# Editing a nanobody against a Bacteroidota dehydrogenase

The surface this nanobody covered on its target, a dehydrogenase from Bacteroidota, was a patch of strands and helices rich in aromatic side chains, with polar and charged residues alongside. All structures and binding outcomes here were computed, and none came from an experiment.

Target sequence: MKQQLTVTIVCIGTLLSFTKKNKTMEIEKIKNTITHNYVHGAFNETNIEAFKHTFHPEFSIINIQENGSFFLFTRDMWIDVLQKRKKDKSFDYSSIALTPKYKHVDITANKASVTLDLLLNDKVVYTDFLLLIKVEDDWKIVSKIYHEH

Starting nanobody: QVQLVESGGGLVQAGGSLRLSCAASGFTSSTPNMAWFRRAPGKEREFVAAISGINGSTYYTDSVKGRFTISRDHAKNTVSLQMNSLRPEDTAVYYCARLRHPLFPEYEGFFDYWGQGTRVTVSA

Computed backbone of the complex, before any changes:
């Protein structure tokens, strides 16, 4: 009775520690994916394959228009922009050397929301609100809204 | 209140030049991202050129590269489009607009303020 209760308490404590470590690992995985495949992939380096890896095929940026309708800027539209930029030898990459500053990362099961600031020359130029879904072992960005400062 | 006012349009012979100007006022940013669009008769508006307010980087649609130059005059709060070697297919109403995201100048959905437009006619 006493020994069985002790083993049960140790197992519960180990499970709780393992669950907390797993959530911390998933938070860092999300931050790494956003930093490398979004911020660097879409802005700093034009790494189209990294962008394709992290952005879900159904991804869009949702832009509200004056009349209340949406302009959906899709993943394929963004890929087209990146392909054109990569061919443009006159493109100034210093104009898009953004640094992320994470404000919130919330995870529930295989869903996540992320709020981050994007800085250029130490000034916040954008605040992004990203929605992610984990597909197999990879976090995919499925939606973005943002504010320009 | 934000205002964008274009000027400099007119009639010009093919091979000639025009300089368009866009006066910007009422922005909280001292150097907004700005672009020129054009609408030819019976066509949708298309992107022409953009200039970043952050570092002055410029972007052009392929059909105007080498002929058009976008520039900013910080002292006058104006953005200009120098149009050289004009062709009849450059005939359009030219609009200046504020660009919300400098990386997506080809998409009108990223623009929040528009001027009234200035007409450019290039005769053969």
């Amino acid at each position: 009775m006493k020994q069985q209760l002790t083993v049960t308490i140790v197992c519960i404590g180990t499970l709780l520690s393992f669950t907390k470590k797993n959530k911390t690992m998933e938070i860092e995985k999300i931050k790494n994916t956003i930093t490398h495949n979004y911020v660097h992939g879409a802005f700093n380096e034009t790494n189209i394959e990294a962008f394709k890896h992290t952005f879900h095929p159904e991804f869009s940026i949702i832009n509200i228009q004056e009349n209340g309708s949406f302009f959906l800027f899709t993943r394929d539209m963004w890929i087209d922009v990146l392909q054109k930029r990569k061919k443009d030898k006159s493109f100034d990459y210093s104009s898009i050397a953004l640094t992320p500053k994470y404000k919130h990362v919330d995870i529930t099961a295989n869903k996540a929301s992320v709020t981050l600031d994007l800085l250029l020359n130490d000034k916040v130029v954008y605040t992004d609100f990203l929605l992610l879904i984990k597909v197999e072992d990879d976090w995919k960005i499925v939606s973005k809204i943002y504010h320009e400062h | 209140q934000v205002q964008l006012v274009e000027s400099g349009g007119g009639l010009v012979q093919a091979g000639g030049s025009l300089r368009l100007s866009c006066a910007a006022s009422g922005f909280t940013s001292s150097t907004p991202n700005m672009a020129w669009f054009r609408r030819a008769p019976g066509k949708e508006r298309e992107f022409v050129a953009a200039i970043s307010g952050i570092n002055g980087s410029t972007y052009y649609t392929d059909s105007v590269k080498g002929r058009f130059t976008i520039s900013r005059d910080h002292a006058k709060n104006t953005v200009s489009l120098q149009m050289n070697s004009l062709r009849p297919e450059d005939t359009a109403v030219y609009y200046c607009a504020r660009l919300r995201h400098p990386l997506f100048p080809e998409y009108e959905g990223f623009f929040d303020y528009w001027g009234q437009g200035t007409r450019v006619t290039v005769s053969a």

Numbering is sequential along each chain and follows no antibody scheme. In the starting model, the binder's CDR3 loop lay across target residues including F43, F71, F73 and Y146, while CDR2 met F91, S95 and L120. A script chose the replacements, applying each step to the running best.

## Step 1: R100Q

The binder bearing R100Q was predicted to perform like the running best. In CDR3, both arginine and glutamine only grazed the target's N63, Y146 and E148, suggesting that the charge contributed little. The starting design stayed.

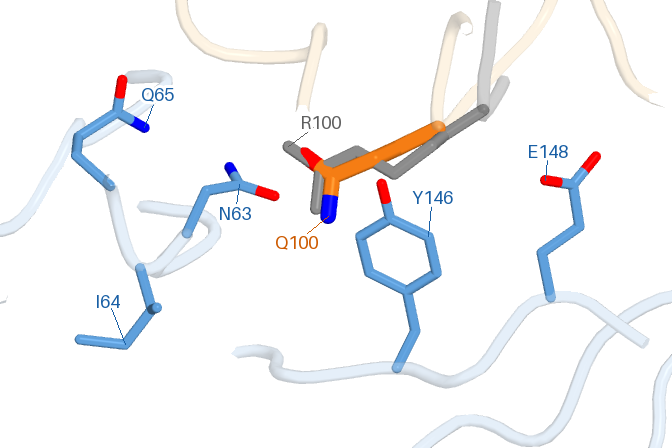
R100Q, with the old side chain gray, the new one orange, and target residues N63, I64, Q65, Y146 and E148 blue. Each close-up shows one of several predicted models, with close polar atoms joined by dashes; only those that persist from model to model count as bonds in the text.

## Step 2: F111L

Set against the running best, the F111L variant showed superior predicted binding and replaced it. Neither side chain at this CDR3 position touched the target steadily, so the benefit was probably indirect. Elsewhere, binder I54 gained packing against target V125, and the binder's framework K65 formed a salt bridge with target D88.

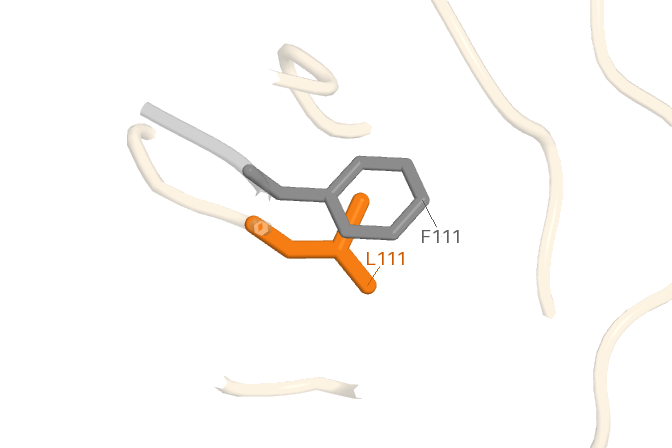
F111L, with no target residue close enough to draw.

## Step 3: Y107E

The modelled interaction of the Y107E variant lost strength against the running best. The CDR3 tyrosine had rested against the target's F71, F73 and M77 and hydrogen-bonded to the M77 backbone. Glutamate kept only F73, and its charge probably suited this greasy patch poorly. Tyrosine stayed.

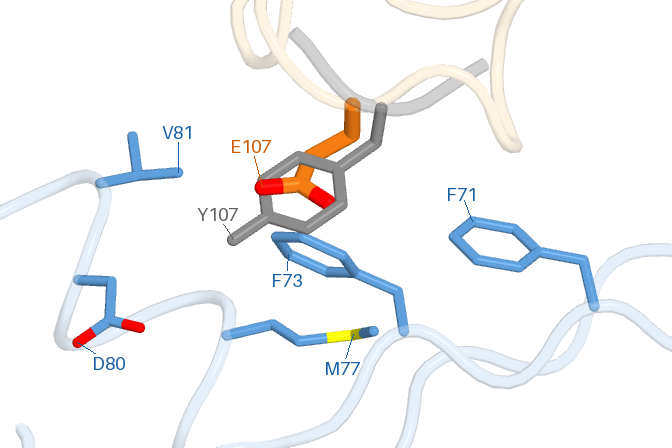
Y107E beside target F71, F73, M77, D80 and V81.

## Step 4: G109K

For this binder, G109K severely hindered predicted binding and was dropped. The CDR3 glycine had made a backbone hydrogen bond to target Q65, whereas the lysine variant could not be placed reliably. A side chain may have lacked room here.

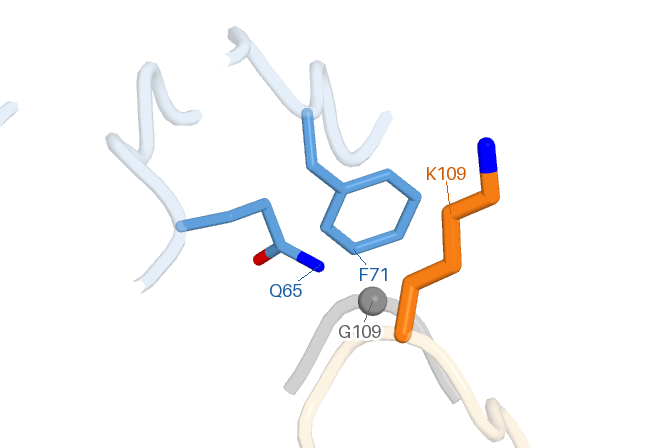
G109K beside target Q65 and F71.

## Step 5: S57H

Consider S57H, which left predicted binding about the same. In CDR2, histidine packed against target S95, which serine had only brushed, but the binder's Y59 and K65 lost contacts with target F91 and D88. Gain and loss may have cancelled, and serine stayed.

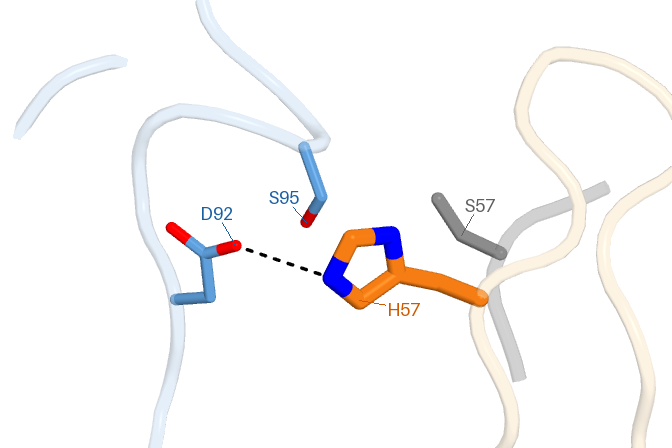
S57H near target D92 and S95.

## Step 6: E106R

The binder bearing E106R performed like the running best in the predictions and was not kept. The CDR3 glutamate's salt bridge with target K84 disappeared, and arginine found no steady partner. That bridge apparently mattered little, though a new backbone hydrogen bond from binder R100 to target Y146 may have compensated.

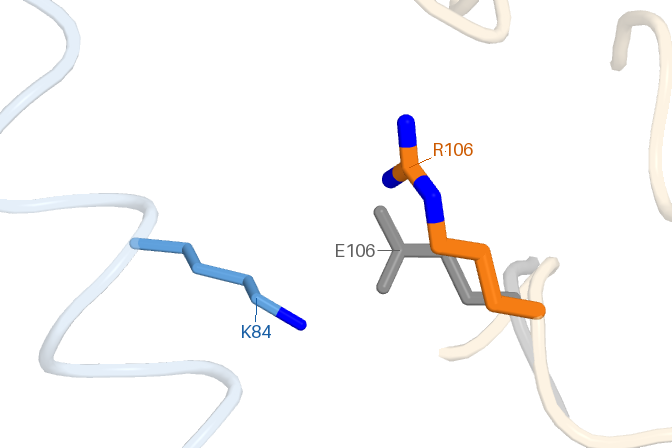
E106R beside target K84.

## Step 7: R100Q and L103A

Compared with the running best, the variant with R100Q and L103A had superior computed binding, and both CDR3 replacements were carried forward. Position 100 traded a hydrogen bond to the target's I64 backbone for one to N63. Position 103 traded packing against target F43 and I96 for a backbone hydrogen bond to R85. Binder G109 also gained a backbone bond to target N63.

R100Q alone had been neutral on an earlier background, which hints at a role for L103A, but the gain may have needed both.

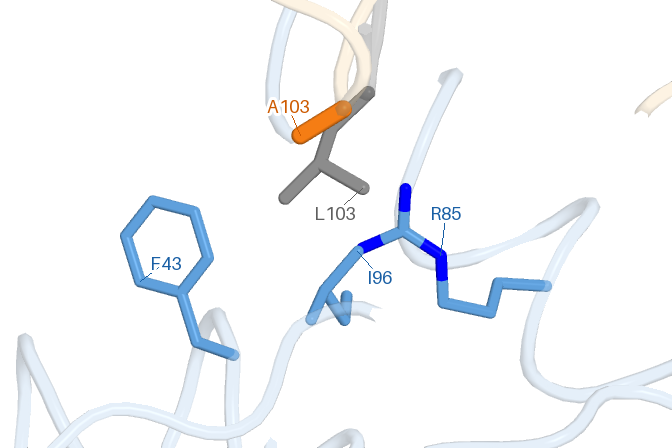
L103A among target F43, R85 and I96.

## Step 8: G109Q

The predicted interaction of the G109Q variant lost much of its strength, so glycine stayed. Its backbone had bonded to target N63 and Q65, while glutamine yielded no trustworthy binding arrangement. Since lysine had fared similarly, bulk or backbone shape seemed a likelier cause than charge.

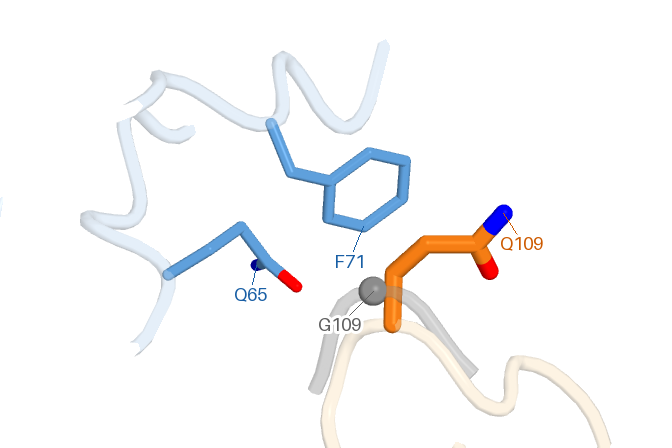
G109Q beside target Q65 and F71.

## Step 9: D112P

D112P greatly hindered modelled binding and was discarded. The CDR3 aspartate had scarcely touched target E66, yet with proline the binder's placement became uncertain. Proline restricts the backbone and removes its amide hydrogen, which may have disrupted the loop.

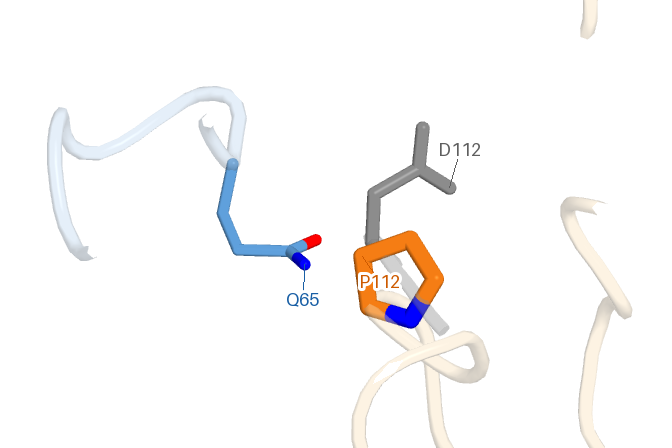
D112P near target Q65.

## Step 10: H101F

Consider H101F, which sharply worsened predicted binding. The CDR3 histidine had nestled against the target's F43, Y126 and Y146 and hydrogen-bonded to Y126. Phenylalanine gave no dependable complex, perhaps because its ring has no polar group to make such a bond. Histidine stayed.

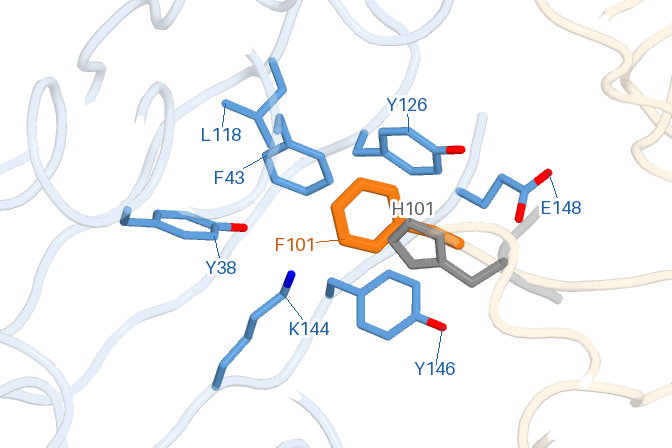
H101F among target residues including F43, Y126, K144 and Y146.

## Step 11: S57G

The binder bearing S57G was predicted to underperform the running best and was set aside. Both residues merely skimmed target S95, so their contacts did not explain the loss. Glycine may have made CDR2 too flexible.

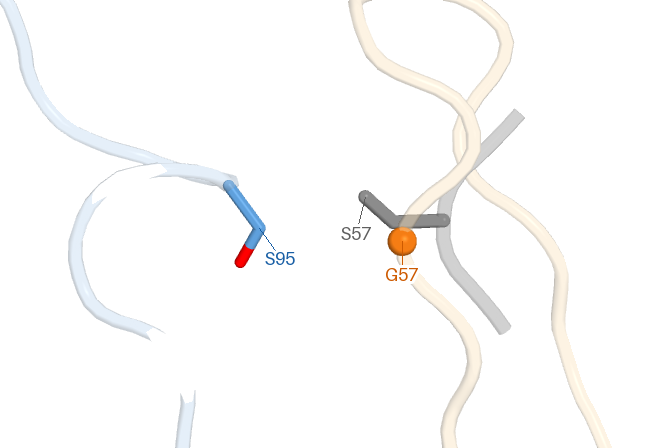
S57G near target S95.

## Step 12: P105Y

Set against the running best, the P105Y variant had superior predicted binding and took its place. The CDR3 proline had made no steady contact, and tyrosine only grazed target F91. The benefit may have come from the interface resettling: binder Y59 and F104 gained packing against target S95 and I61 respectively, and binder Y107 hydrogen-bonded to target D80.

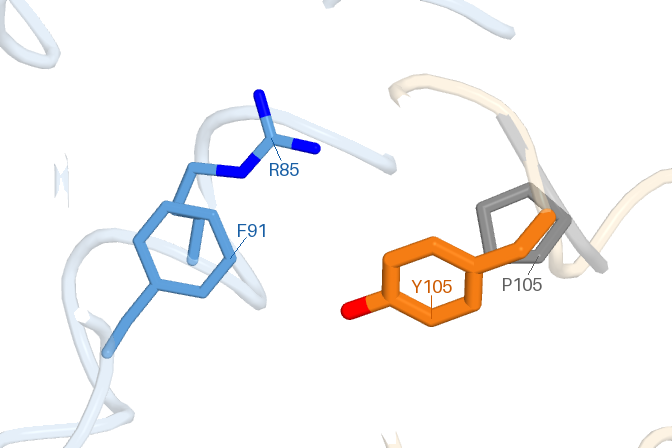
P105Y near target R85 and F91.

## Step 13: N55V

The computed interaction of the N55V variant lost strength against the running best. The CDR2 asparagine had hydrogen-bonded to the target's S95 backbone and leaned on L120. Valine packed against S95, but its side chain cannot supply that bond. This was a plausible cause, although contacts also shifted elsewhere. Asparagine stayed.

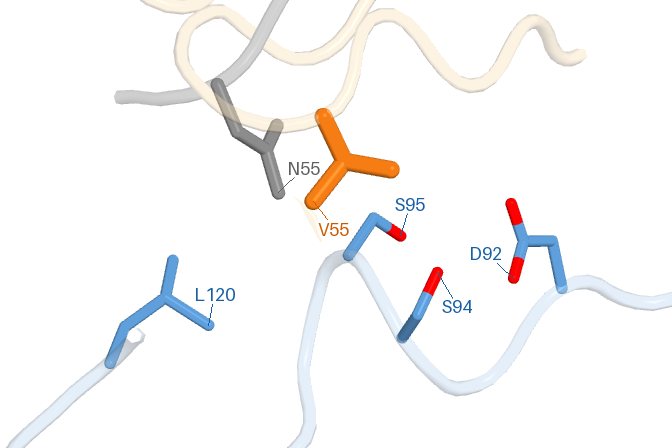
N55V beside target D92, S94, S95 and L120.

## Step 14: Y59Q and D112L

Together, Y59Q and D112L strongly hindered predicted binding, and neither was kept. In CDR2, glutamine preserved the contact with target F91 and the hydrogen bond to S95, but lost the packing against S95. In CDR3, leucine removed a negative charge close to target E66, which would ordinarily ease repulsion. However, binder N55 and Y107 lost hydrogen bonds to target S95 and D80. Neither replacement could be blamed alone.

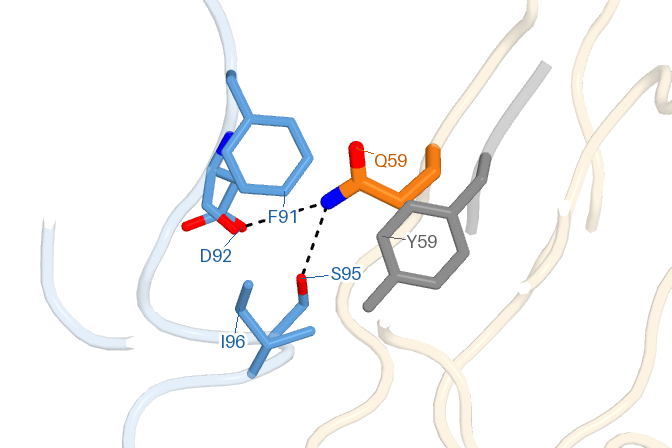
Y59Q beside target F91, D92, S95 and I96.

## Step 15: I54N and N55W

Consider the CDR2 pair I54N and N55W, which made modelled binding far worse and was dropped. Position 54 exchanged packing against target L120 and V125 for a hydrogen bond to the H149 backbone. Tryptophan spread over target I96, L120, V125 and Y126 but lost asparagine's bond to S95, and binder Y59 also let go of that serine. The new packing apparently could not offset the pair's combined losses.

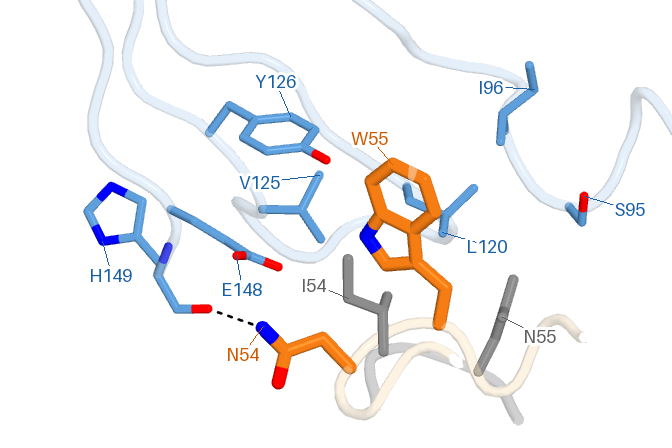
I54N and N55W among target residues including S95, L120, V125 and H149.

## Step 16: P102V

The binder bearing P102V was predicted to outperform the running best and was carried forward. The CDR3 proline had lightly touched target Y126 and E148, and valine touched I96 and Y126 just as lightly. These contacts did not explain the gain, though a less constrained backbone might.

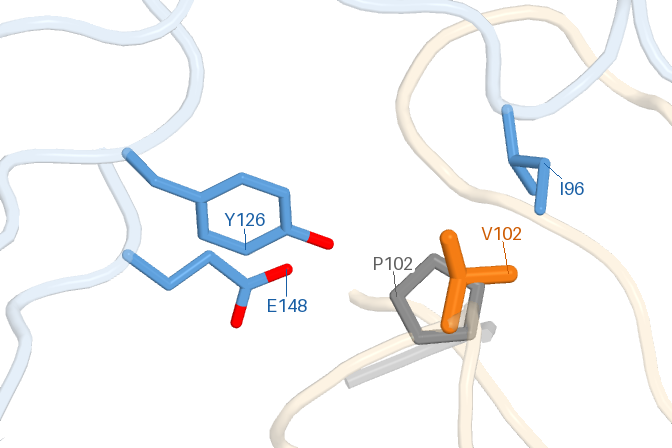
P102V near target I96, Y126 and E148.

## Step 17: H101Y

Set against the running best, the H101Y variant was about indistinguishable in predicted binding, so histidine stayed. Tyrosine retained the packing against target F43, Y126 and Y146, added K144, and hydrogen-bonded to K144 in place of Y126. It differs from phenylalanine only by a hydroxyl, suggesting that this site favored a ring able to hydrogen-bond.

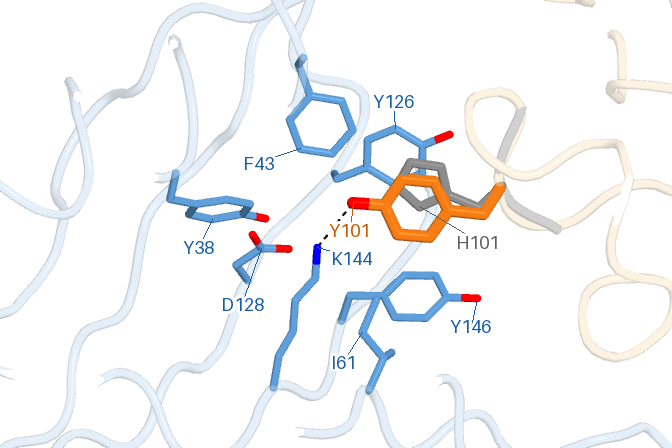
H101Y among target residues including F43, Y126, K144 and Y146.

## Step 18: F110I

The modelled interaction of the F110I variant lost a great deal of strength, and the replacement was rejected. The CDR3 phenylalanine had spanned the target's N63, F71, F73 and Y146, while isoleucine reached only F71 and F73. Binder Q100 and G109 also lost their hydrogen bonds to target N63, so the broad ring probably supported the polar contacts around it.

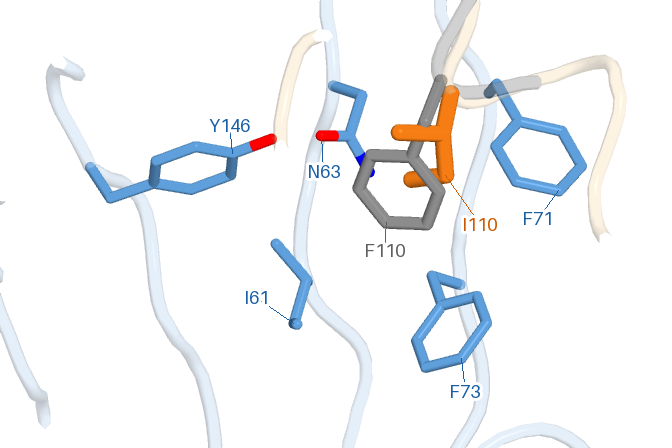
F110I among target I61, N63, F71, F73 and Y146.

## The final design: R100Q, P102V, L103A, P105Y and F111L

The overall best came from step 16, and its predicted binding was far better than the starting design's, with a confidently modelled interface. All its replacements lay in CDR3.

Final sequence: QVQLVESGGGLVQAGGSLRLSCAASGFTSSTPNMAWFRRAPGKEREFVAAISGINGSTYYTDSVKGRFTISRDHAKNTVSLQMNSLRPEDTAVYYCARLQHVAFYEYEGFLDYWGQGTRVTVSA

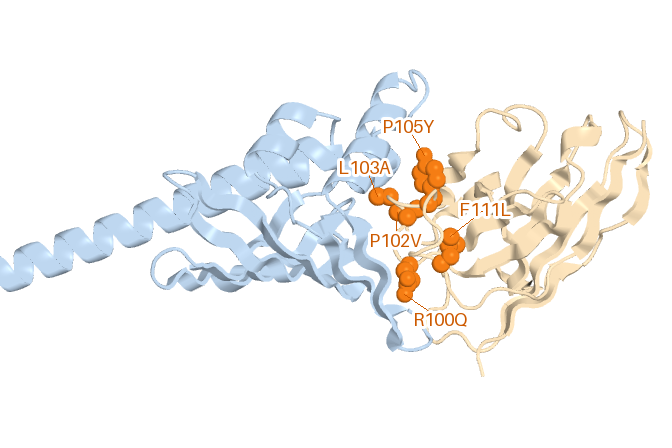
The final complex, with the target pale blue, the binder pale orange, and side chains that differ from the start as orange spheres.

## What this target wants from a binder

The predictions favored aromatic CDR3 side chains against the target's aromatic patch: Y107 on target F71, F73 and M77, and F110 reaching across to target N63 and Y146. Binder position 101 suited a ring that could hydrogen-bond, either histidine or tyrosine, and position 109 suited glycine. Binder F104 also sat against target F43, I61, F73 and W78, but was never varied.

In CDR2, the favored arrangement had N55 and Y59 hydrogen-bonding to target S95, and hydrophobic I54 against target L120 and V125, although positions 54 and 59 were changed only in pairs. Predicted gains came from the binder residues beside the main CDR3 contacts: V102, Y105, L111, and Q100 together with A103.

The predictions argued against long side chains at binder position 109, glutamate at 107, phenylalanine at 101, isoleucine at 110, proline at 112, glycine at 57, and giving up the hydrogen bond at 55 for hydrophobic packing.